# Substitutions in a minibinder against a BLUF domain-containing protein

The target was a BLUF domain-containing protein from Sphingobacteriaceae.

Target sequence: MKYIIYMSTASMYFQTGMLETMLIHFRKNNEANKITGMMLFGDGIFLQVLEGNDRDVDTLIKKIKKDNRHHSVIQLDCQTIEERIFPDWSMGFKVASAEDFTAIKGFADPASPNFLPAQKGEQHPALSILKRFAESTRMT

Starting binder sequence: MIPEELEKVAEEFFDQLKKLTENEEIYSFIEEDMKKLKKRAEKTKKSLKREDIIFLAIDVFLIANKLKRRFGVSVKQLEKLAEKLEKLLQELN

Co-folded model of the target and the binder:
Amino acid sequence: MKYIIYMSTASMYFQTGMLETMLIHFRKNNEANKITGMMLFGDGIFLQVLEGNDRDVDTLIKKIKKDNRHHSVIQLDCQTIEERIFPDWSMGFKVASAEDFTAIKGFADPASPNFLPAQKGEQHPALSILKRFAESTRMT
Amino acid sequence: MIPEELEKVAEEFFDQLKKLTENEEIYSFIEEDMKKLKKRAEKTKKSLKREDIIFLAIDVFLIANKLKRRFGVSVKQLEKLAEKLEKLLQELN
Repeated sequence: MKYIIYMSTASMYFQTGMLETMLIHFRKNNEANKITGMMLFGDGIFLQVLEGNDRDVDTLIKKIKKDNRHHSVIQLDCQTIEERIFPDWSMGFKVASAEDFTAIKGFADPASPNFLPAQKGEQHPALSILKRFAESTRMT
Repeated sequence: MIPEELEKVAEEFFDQLKKLTENEEIYSFIEEDMKKLKKRAEKTKKSLKREDIIFLAIDVFLIANKLKRRFGVSVKQLEKLAEKLEKLLQELN
């Protein structure tokens, strides 16, 4: 089992309804393939953590690179793991401008100290990367 | 020990930023981001830690996108530098 973290540039302006529809589809597909993860969106940039079986993660990344809703896909990290970081999330979601997106299921408040699920005090490399991106896009 | 590629990428990135920031509006817009990036680059060249290279790539990519969104300028050279950092990360595993 592994995780991959990538960053990409949105190809279009995403209104609330477009992001909500996209998240519904991602969650459905991820549940079917036993993929869990977290997506951050800020300043027109997506950052995603995806975790699951090695083959399933690799297959999903190939599809994501072909998706025309973003471009300039950059892989930041890829590590073998024994335990999922987001075991209860087919796709968690966080956006820098919270006011328009609070109604989206799985949205976490930027001001909340627990905006990332479940890791007490431990410096997991993937969580460090998510926190760095959130800081840079004013999510914290 | 510093990989020659990392130092070359950092130098090239700041050369590109220097050219863009000859425009005063661009300079004022990213001045604080540039200061933070310089600190990140110096830390990364000394540490050579994978985590620091990842954070540098995030900073490079975000600055490039900010400039493109705000000013509509071409950032293809800056984006290529972020891709070079991605390749370095893949080599380090």

All structures and effects on binding described here were computed from models of the complex, not measured.

## Binder helix 1

The binder substitution Leu20Asn was predicted to diminish binding relative to the starting design. Neither side chain made steady contact with the target, so the contacts do not explain the result. Asparagine is more polar than leucine and less suited to a helix, and it may have unsettled the binder's own fold. The starting design remained the running best.

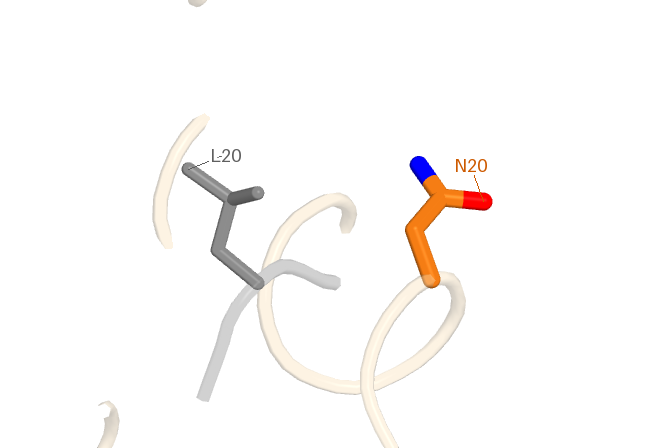
Leu20Asn, with the old binder overlaid on the new pose and the old side chain gray and the new one orange, has no target residues (blue in close-ups) near enough to be drawn. These views use one predicted model apiece and draw its polar contacts as dashes; the text goes by what most predictions agree on, which may be fewer bonds.

## The face of binder helix 3 and its neighbors

Lys66Tyr was predicted to be neutral and was not kept. In helix 3, lysine had only grazed target Asp43. Tyrosine hydrogen-bonded to Asp43 and to the backbone of target Ser136, and it packed against Asp43 and target Arg138. Binder Asp33 also gained a salt bridge to Arg138, but binder Leu62 lost contact with target Thr137, which may have offset the gains.

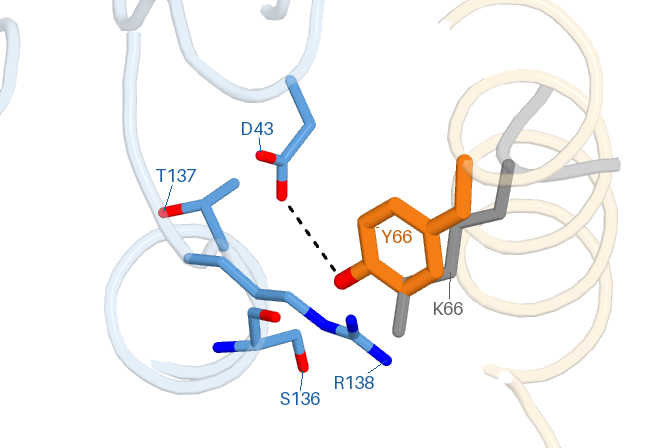
Lys66Tyr is shown with target Asp43, Ser136, Thr137 and Arg138.

The mutant Phe55Tyr + Arg69Lys + Leu89Asn was expected to be a weaker binder and was set aside. Tyr55 kept phenylalanine's contacts with target Ser128, Ile129 and Arg132. Lys69, however, lost arginine's salt bridge and backbone hydrogen bond to target Asp43. In helix 4, Asn89 gave up leucine's packing against target Leu76, and nearby binder Glu86 lost its hydrogen bond to the backbone of target Gln75. Any of these losses could have contributed.

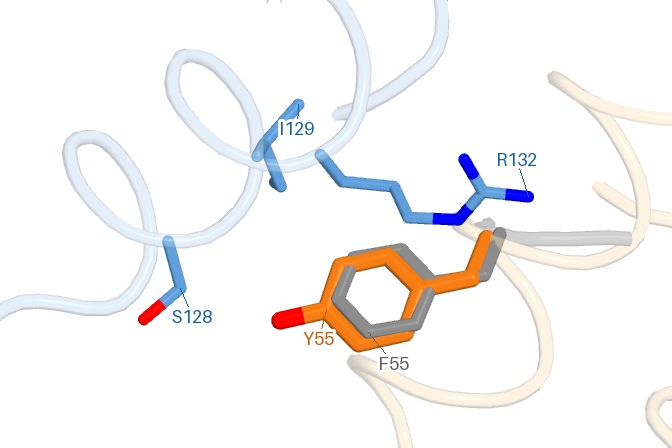
Phe55Tyr is shown with target Ser128, Ile129 and Arg132.

Arg40Asp + Phe55Tyr + Phe61Met was predicted to bind more tightly and became the running best. In helix 2, Arg40 had placed a positive charge close to target Arg132, and aspartate replaced that repulsion with a salt bridge. Tyr55 still lay against target Ile129 and Arg132. Phe61 had spread across target Met7, Ser8, Ile45, Ser72 and Ile74, whereas the slimmer methionine packed only against Met7. Relief of the charge conflict is a plausible explanation, but no substitution was tested separately.

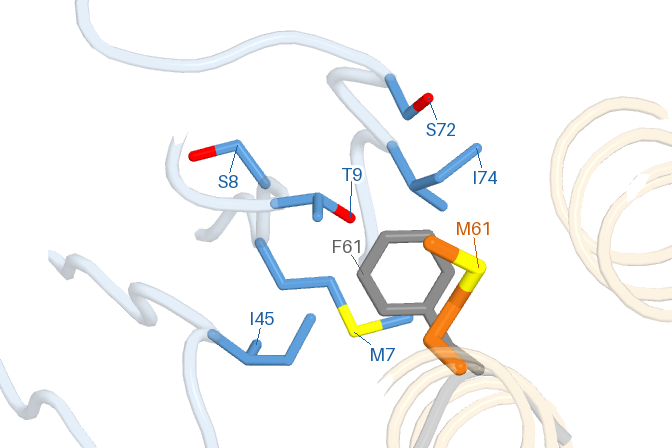
Phe61Met is shown with target Met7, Ser8, Thr9, Ile45, Ser72 and Ile74.

## Around target Ile129 and Arg132

Glu51Leu was predicted to boost binding and was carried forward into a new running best. Glutamate, early in helix 3, had made no lasting contact, while leucine packed against target Ile129. Binder Ile58 also gained contact with target Leu47, although binder Leu62 lost target Phe133. The benefit probably came from covering a hydrophobic helix surface with a nonpolar side chain in place of a charged one.

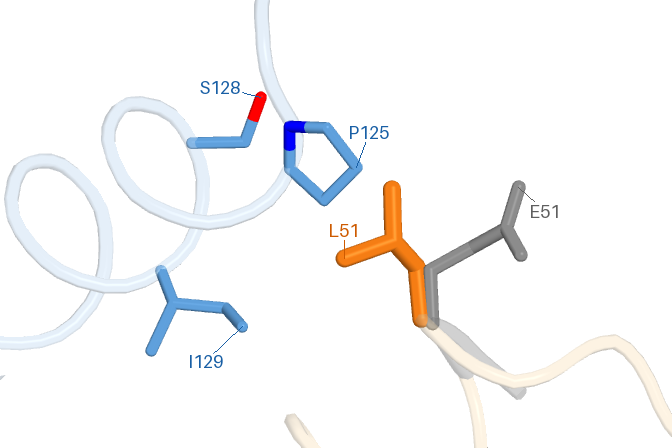
Glu51Leu is shown with target Pro125, Ser128 and Ile129.

With Leu51Met, predicted affinity was essentially unchanged, so leucine stayed. Methionine kept the contact with target Ile129 and reached target Pro125, while binder Tyr55 slipped off Ile129 and binder Ile58 off target Leu47. Either nonpolar side chain appeared to serve.

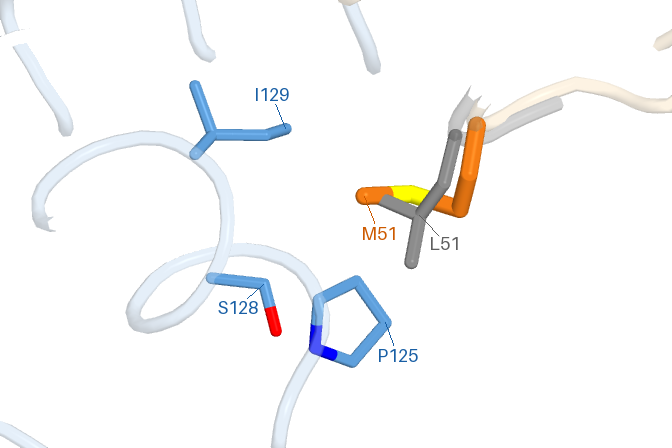
Leu51Met is shown with target Pro125, Ser128 and Ile129.

Asp40Gly was also predicted to be neutral and was not adopted. Glycine abolished the salt bridge to target Arg132, so that pair seemed to contribute little. Exposed salt bridges often gain barely more than they cost in lost hydration. If position 40 helped earlier, removing the arginine may have mattered more than adding the acid.

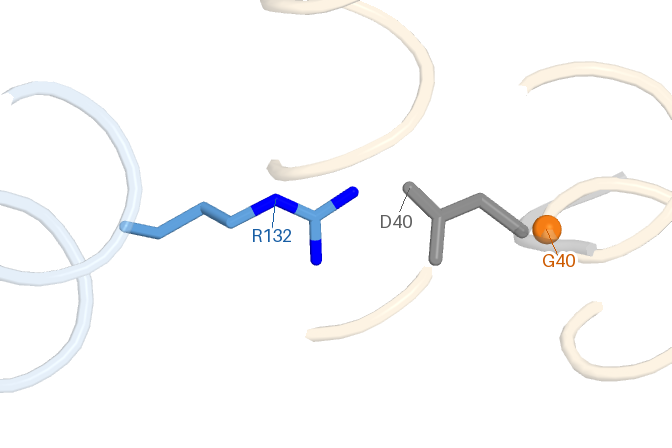
Asp40Gly is shown with target Arg132.

Predicted affinity was lower for Asp40Glu + Tyr55Thr + Ile58Val, which was discarded. Glu40 preserved the salt bridge to target Arg132. Thr55 still touched Arg132 but no longer reached target Ile129, and Val58 exchanged isoleucine's contacts with target Leu47 and Leu76 for one with Met7. Since position 40 had tolerated even glycine, the likelier cause was that the smaller side chains at 55 and 58 left the hydrophobic center underfilled.

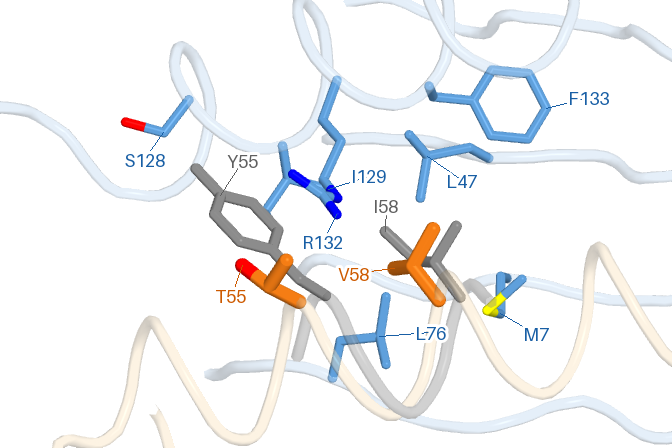
Ile58Val and Tyr55Thr are shown with target Met7, Leu47, Leu76, Ser128, Ile129, Arg132 and Phe133.

## The target's loops and the strand bearing Leu76

Arg69Val was predicted to leave binding about the same, and arginine was retained. In the running best, Arg69 no longer held its original salt bridge to target Asp43 and merely brushed target Ala10, Met12, Tyr13 and Gly44. Valine made no steady contact, but there had apparently been little to lose.

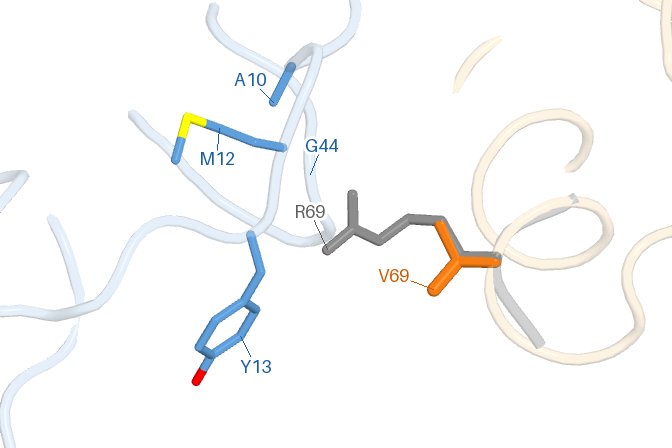
Arg69Val is shown with target Ala10, Met12, Tyr13 and Gly44.

Leu89Arg was predicted to be strongly deleterious and was dropped. Arginine still packed against target Leu76, and it added a hydrogen bond to that residue's backbone and a salt bridge to target Asp77. However, binder Glu86 lost its hydrogen bond to the backbone of target Gln75, and binder Asn93 lost its bond to target Gln79. A long, charged side chain beside Leu76 may have been costly to dehydrate and may have disturbed the fit of helix 4 along the strand.

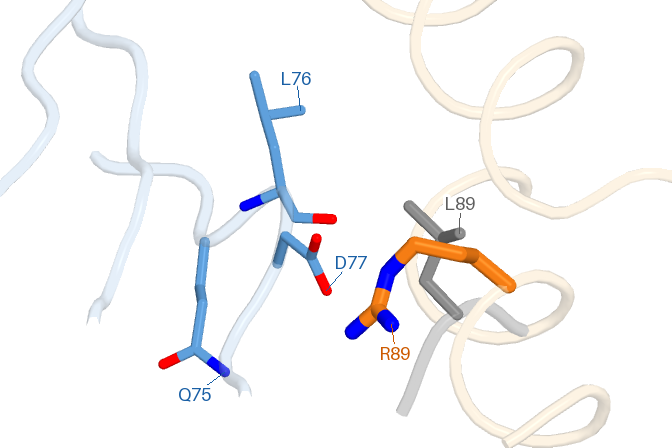
Leu89Arg is shown with target Gln75, Leu76 and Asp77.

Ile54Phe + Tyr55Val + Glu86Ala was expected to be a far weaker binder, and the running best stood. Ile54 had packed against target Leu76, Asp77 and Ile129. Phenylalanine left Asp77 and extended to target Leu47, Arg132 and Phe133, while binder Ile58 lost both Leu47 and Leu76, which suggests crowding by the ring. Val55 lost Ile129, and Ala86 gave up glutamate's packing against target Ile74 and its hydrogen bond to the Gln75 backbone. These effects could not be separated.

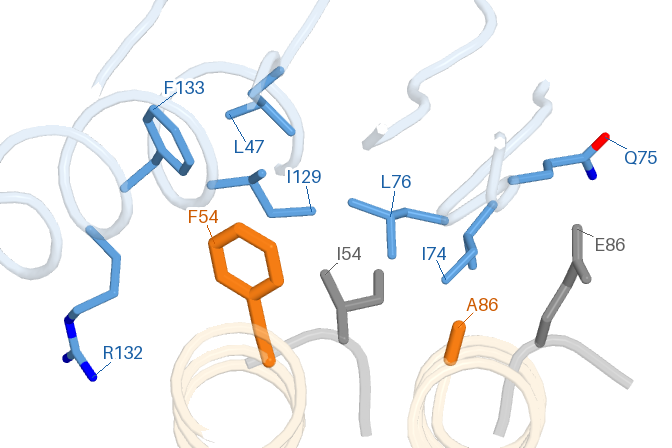
Ile54Phe and Glu86Ala are shown with target Leu47, Ile74, Gln75, Leu76, Ile129, Arg132 and Phe133.

Arg69Lys made no appreciable difference to predicted affinity and was not kept. Arginine's glancing contacts with the target's loops shrank to a light touch on Gly44. Like valine, lysine suggested that position 69 mattered little in the running best.

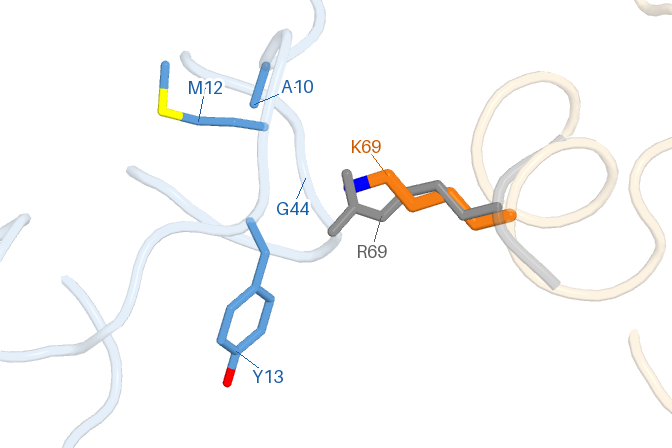
Arg69Lys is shown with target Ala10, Met12, Tyr13 and Gly44.

## The surfaces around target Ile45 and Leu76

The Leu62Asn mutant was predicted to bind more weakly and was set aside. In helix 3, leucine had packed against target Ile45 and Thr137, whereas asparagine only skimmed these residues, Asp43 and Ser136. An amide of similar size apparently could not replace leucine's nonpolar surface.

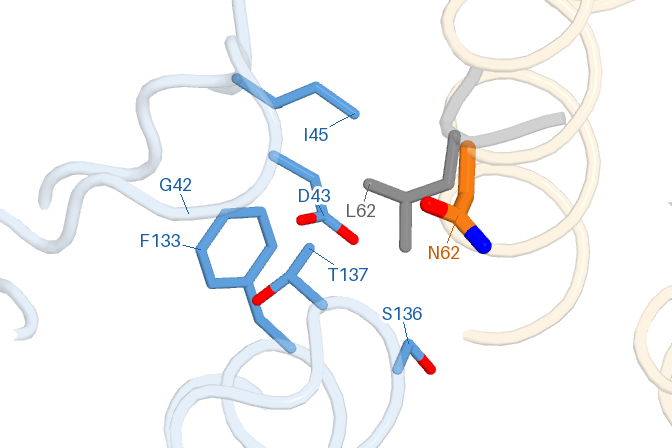
Leu62Asn is shown with target Gly42, Asp43, Ile45, Phe133, Ser136 and Thr137.

For Ala57Met + Lys68Ile + Leu89Ile, the predicted effect was neutral, and the running best was unchanged. Met57 packed against target Ile74 and Leu76, where alanine had made only slight contact with Met7 and Leu76. Ile68 lost lysine's faint contact with target His71, and Ile89 met Leu76 more loosely than leucine had. A gain at 57 may have balanced a loss at 89, or each change may have mattered little.

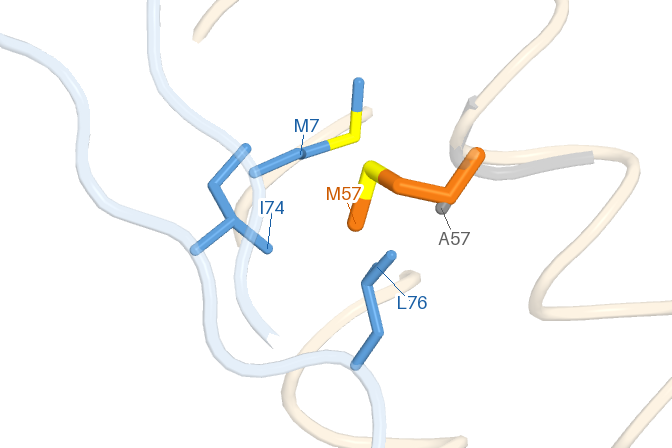
Ala57Met is shown with target Met7, Ile74 and Leu76.

Leu51Met + Glu83Gln + Leu89Phe was predicted to diminish binding and was not carried forward. Met51 again touched target Pro125 and Ile129, a change predicted to be neutral on its own. Gln83, in helix 4, lost only a marginal contact with target Ile74. Phe89 kept target Leu76 and added Gln75, while binder Ile54 lost target Asp77. The bulky ring may have fitted poorly, although the loss of charge at 83 could also have contributed.

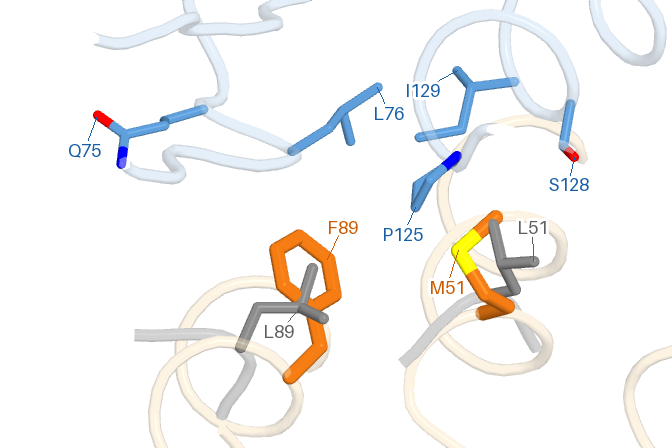
Leu51Met and Leu89Phe are shown with target Gln75, Leu76, Pro125, Ser128 and Ile129.

Leu62Ser was predicted to be deleterious, so leucine was retained. Serine hydrogen-bonded to the backbone of target Ser136 but gave up the packing against target Ile45 and Thr137. As with asparagine, a polar group seemed a poor exchange for hydrophobic contact.

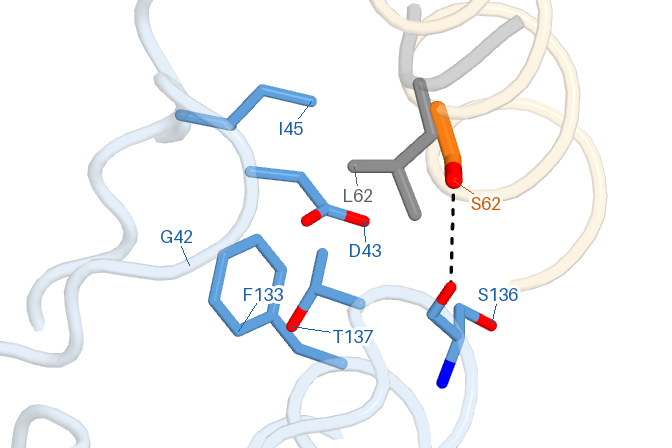
Leu62Ser is shown with target Gly42, Asp43, Ile45, Phe133, Ser136 and Thr137.

## What the target favors in a binder

The best design overall carried Arg40Asp + Glu51Leu + Phe55Tyr + Phe61Met. It was predicted to bind far more tightly than the starting design, and its interface was modelled with confidence.

Final binder sequence: MIPEELEKVAEEFFDQLKKLTENEEIYSFIEEDMKKLKKDAEKTKKSLKRLDIIYLAIDVMLIANKLKRRFGVSVKQLEKLAEKLEKLLQELN

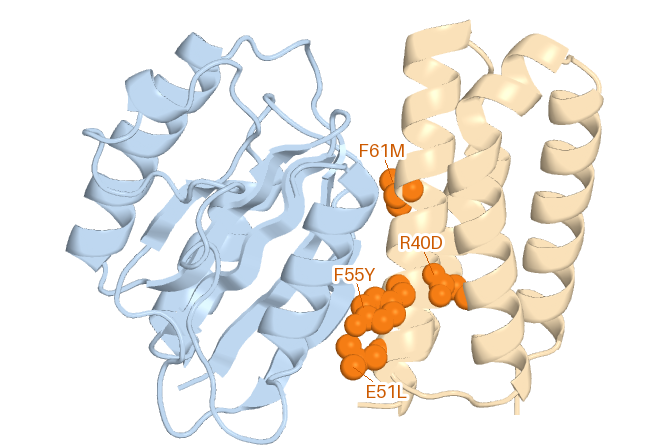
The final complex is shown with the target in pale blue, the binder in pale orange and the side chains that differ from the start as orange spheres.

The predictions favor a well-filled nonpolar face on binder helix 3. Leucine or methionine at 51 covered target Ile129, and leucine at 62 suited target Ile45 and Thr137. Mutants with several substitutions suggest keeping isoleucine at 54 and 58, against target Leu76, and an aromatic ring at 55, against target Ile129 and Arg132. Methionine at 61 rested on target Met7. On helix 4, the predictions favor a medium-sized aliphatic residue at 89, with Glu86 hydrogen-bonded to the backbone of target Gln75.

Polar contacts surrounded this core. Binder Arg50 paired with target Asp77, binder Asp59 with target Arg132, and binder Asn65 with the backbone of target Asp43, though none of these binder residues was varied. Position 40 accepted aspartate or glycine and is probably best kept free of positive charge, while 66 and 69 tolerated the single substitutions tried.

The predictions argue against polar residues at 62, arginine at 89 and asparagine at the noncontacting position 20. Less certainly, they disfavor small side chains at 55 and 58 and aromatic rings at 54 and 89. An added hydrogen bond or salt bridge was not, by itself, enough to raise predicted affinity.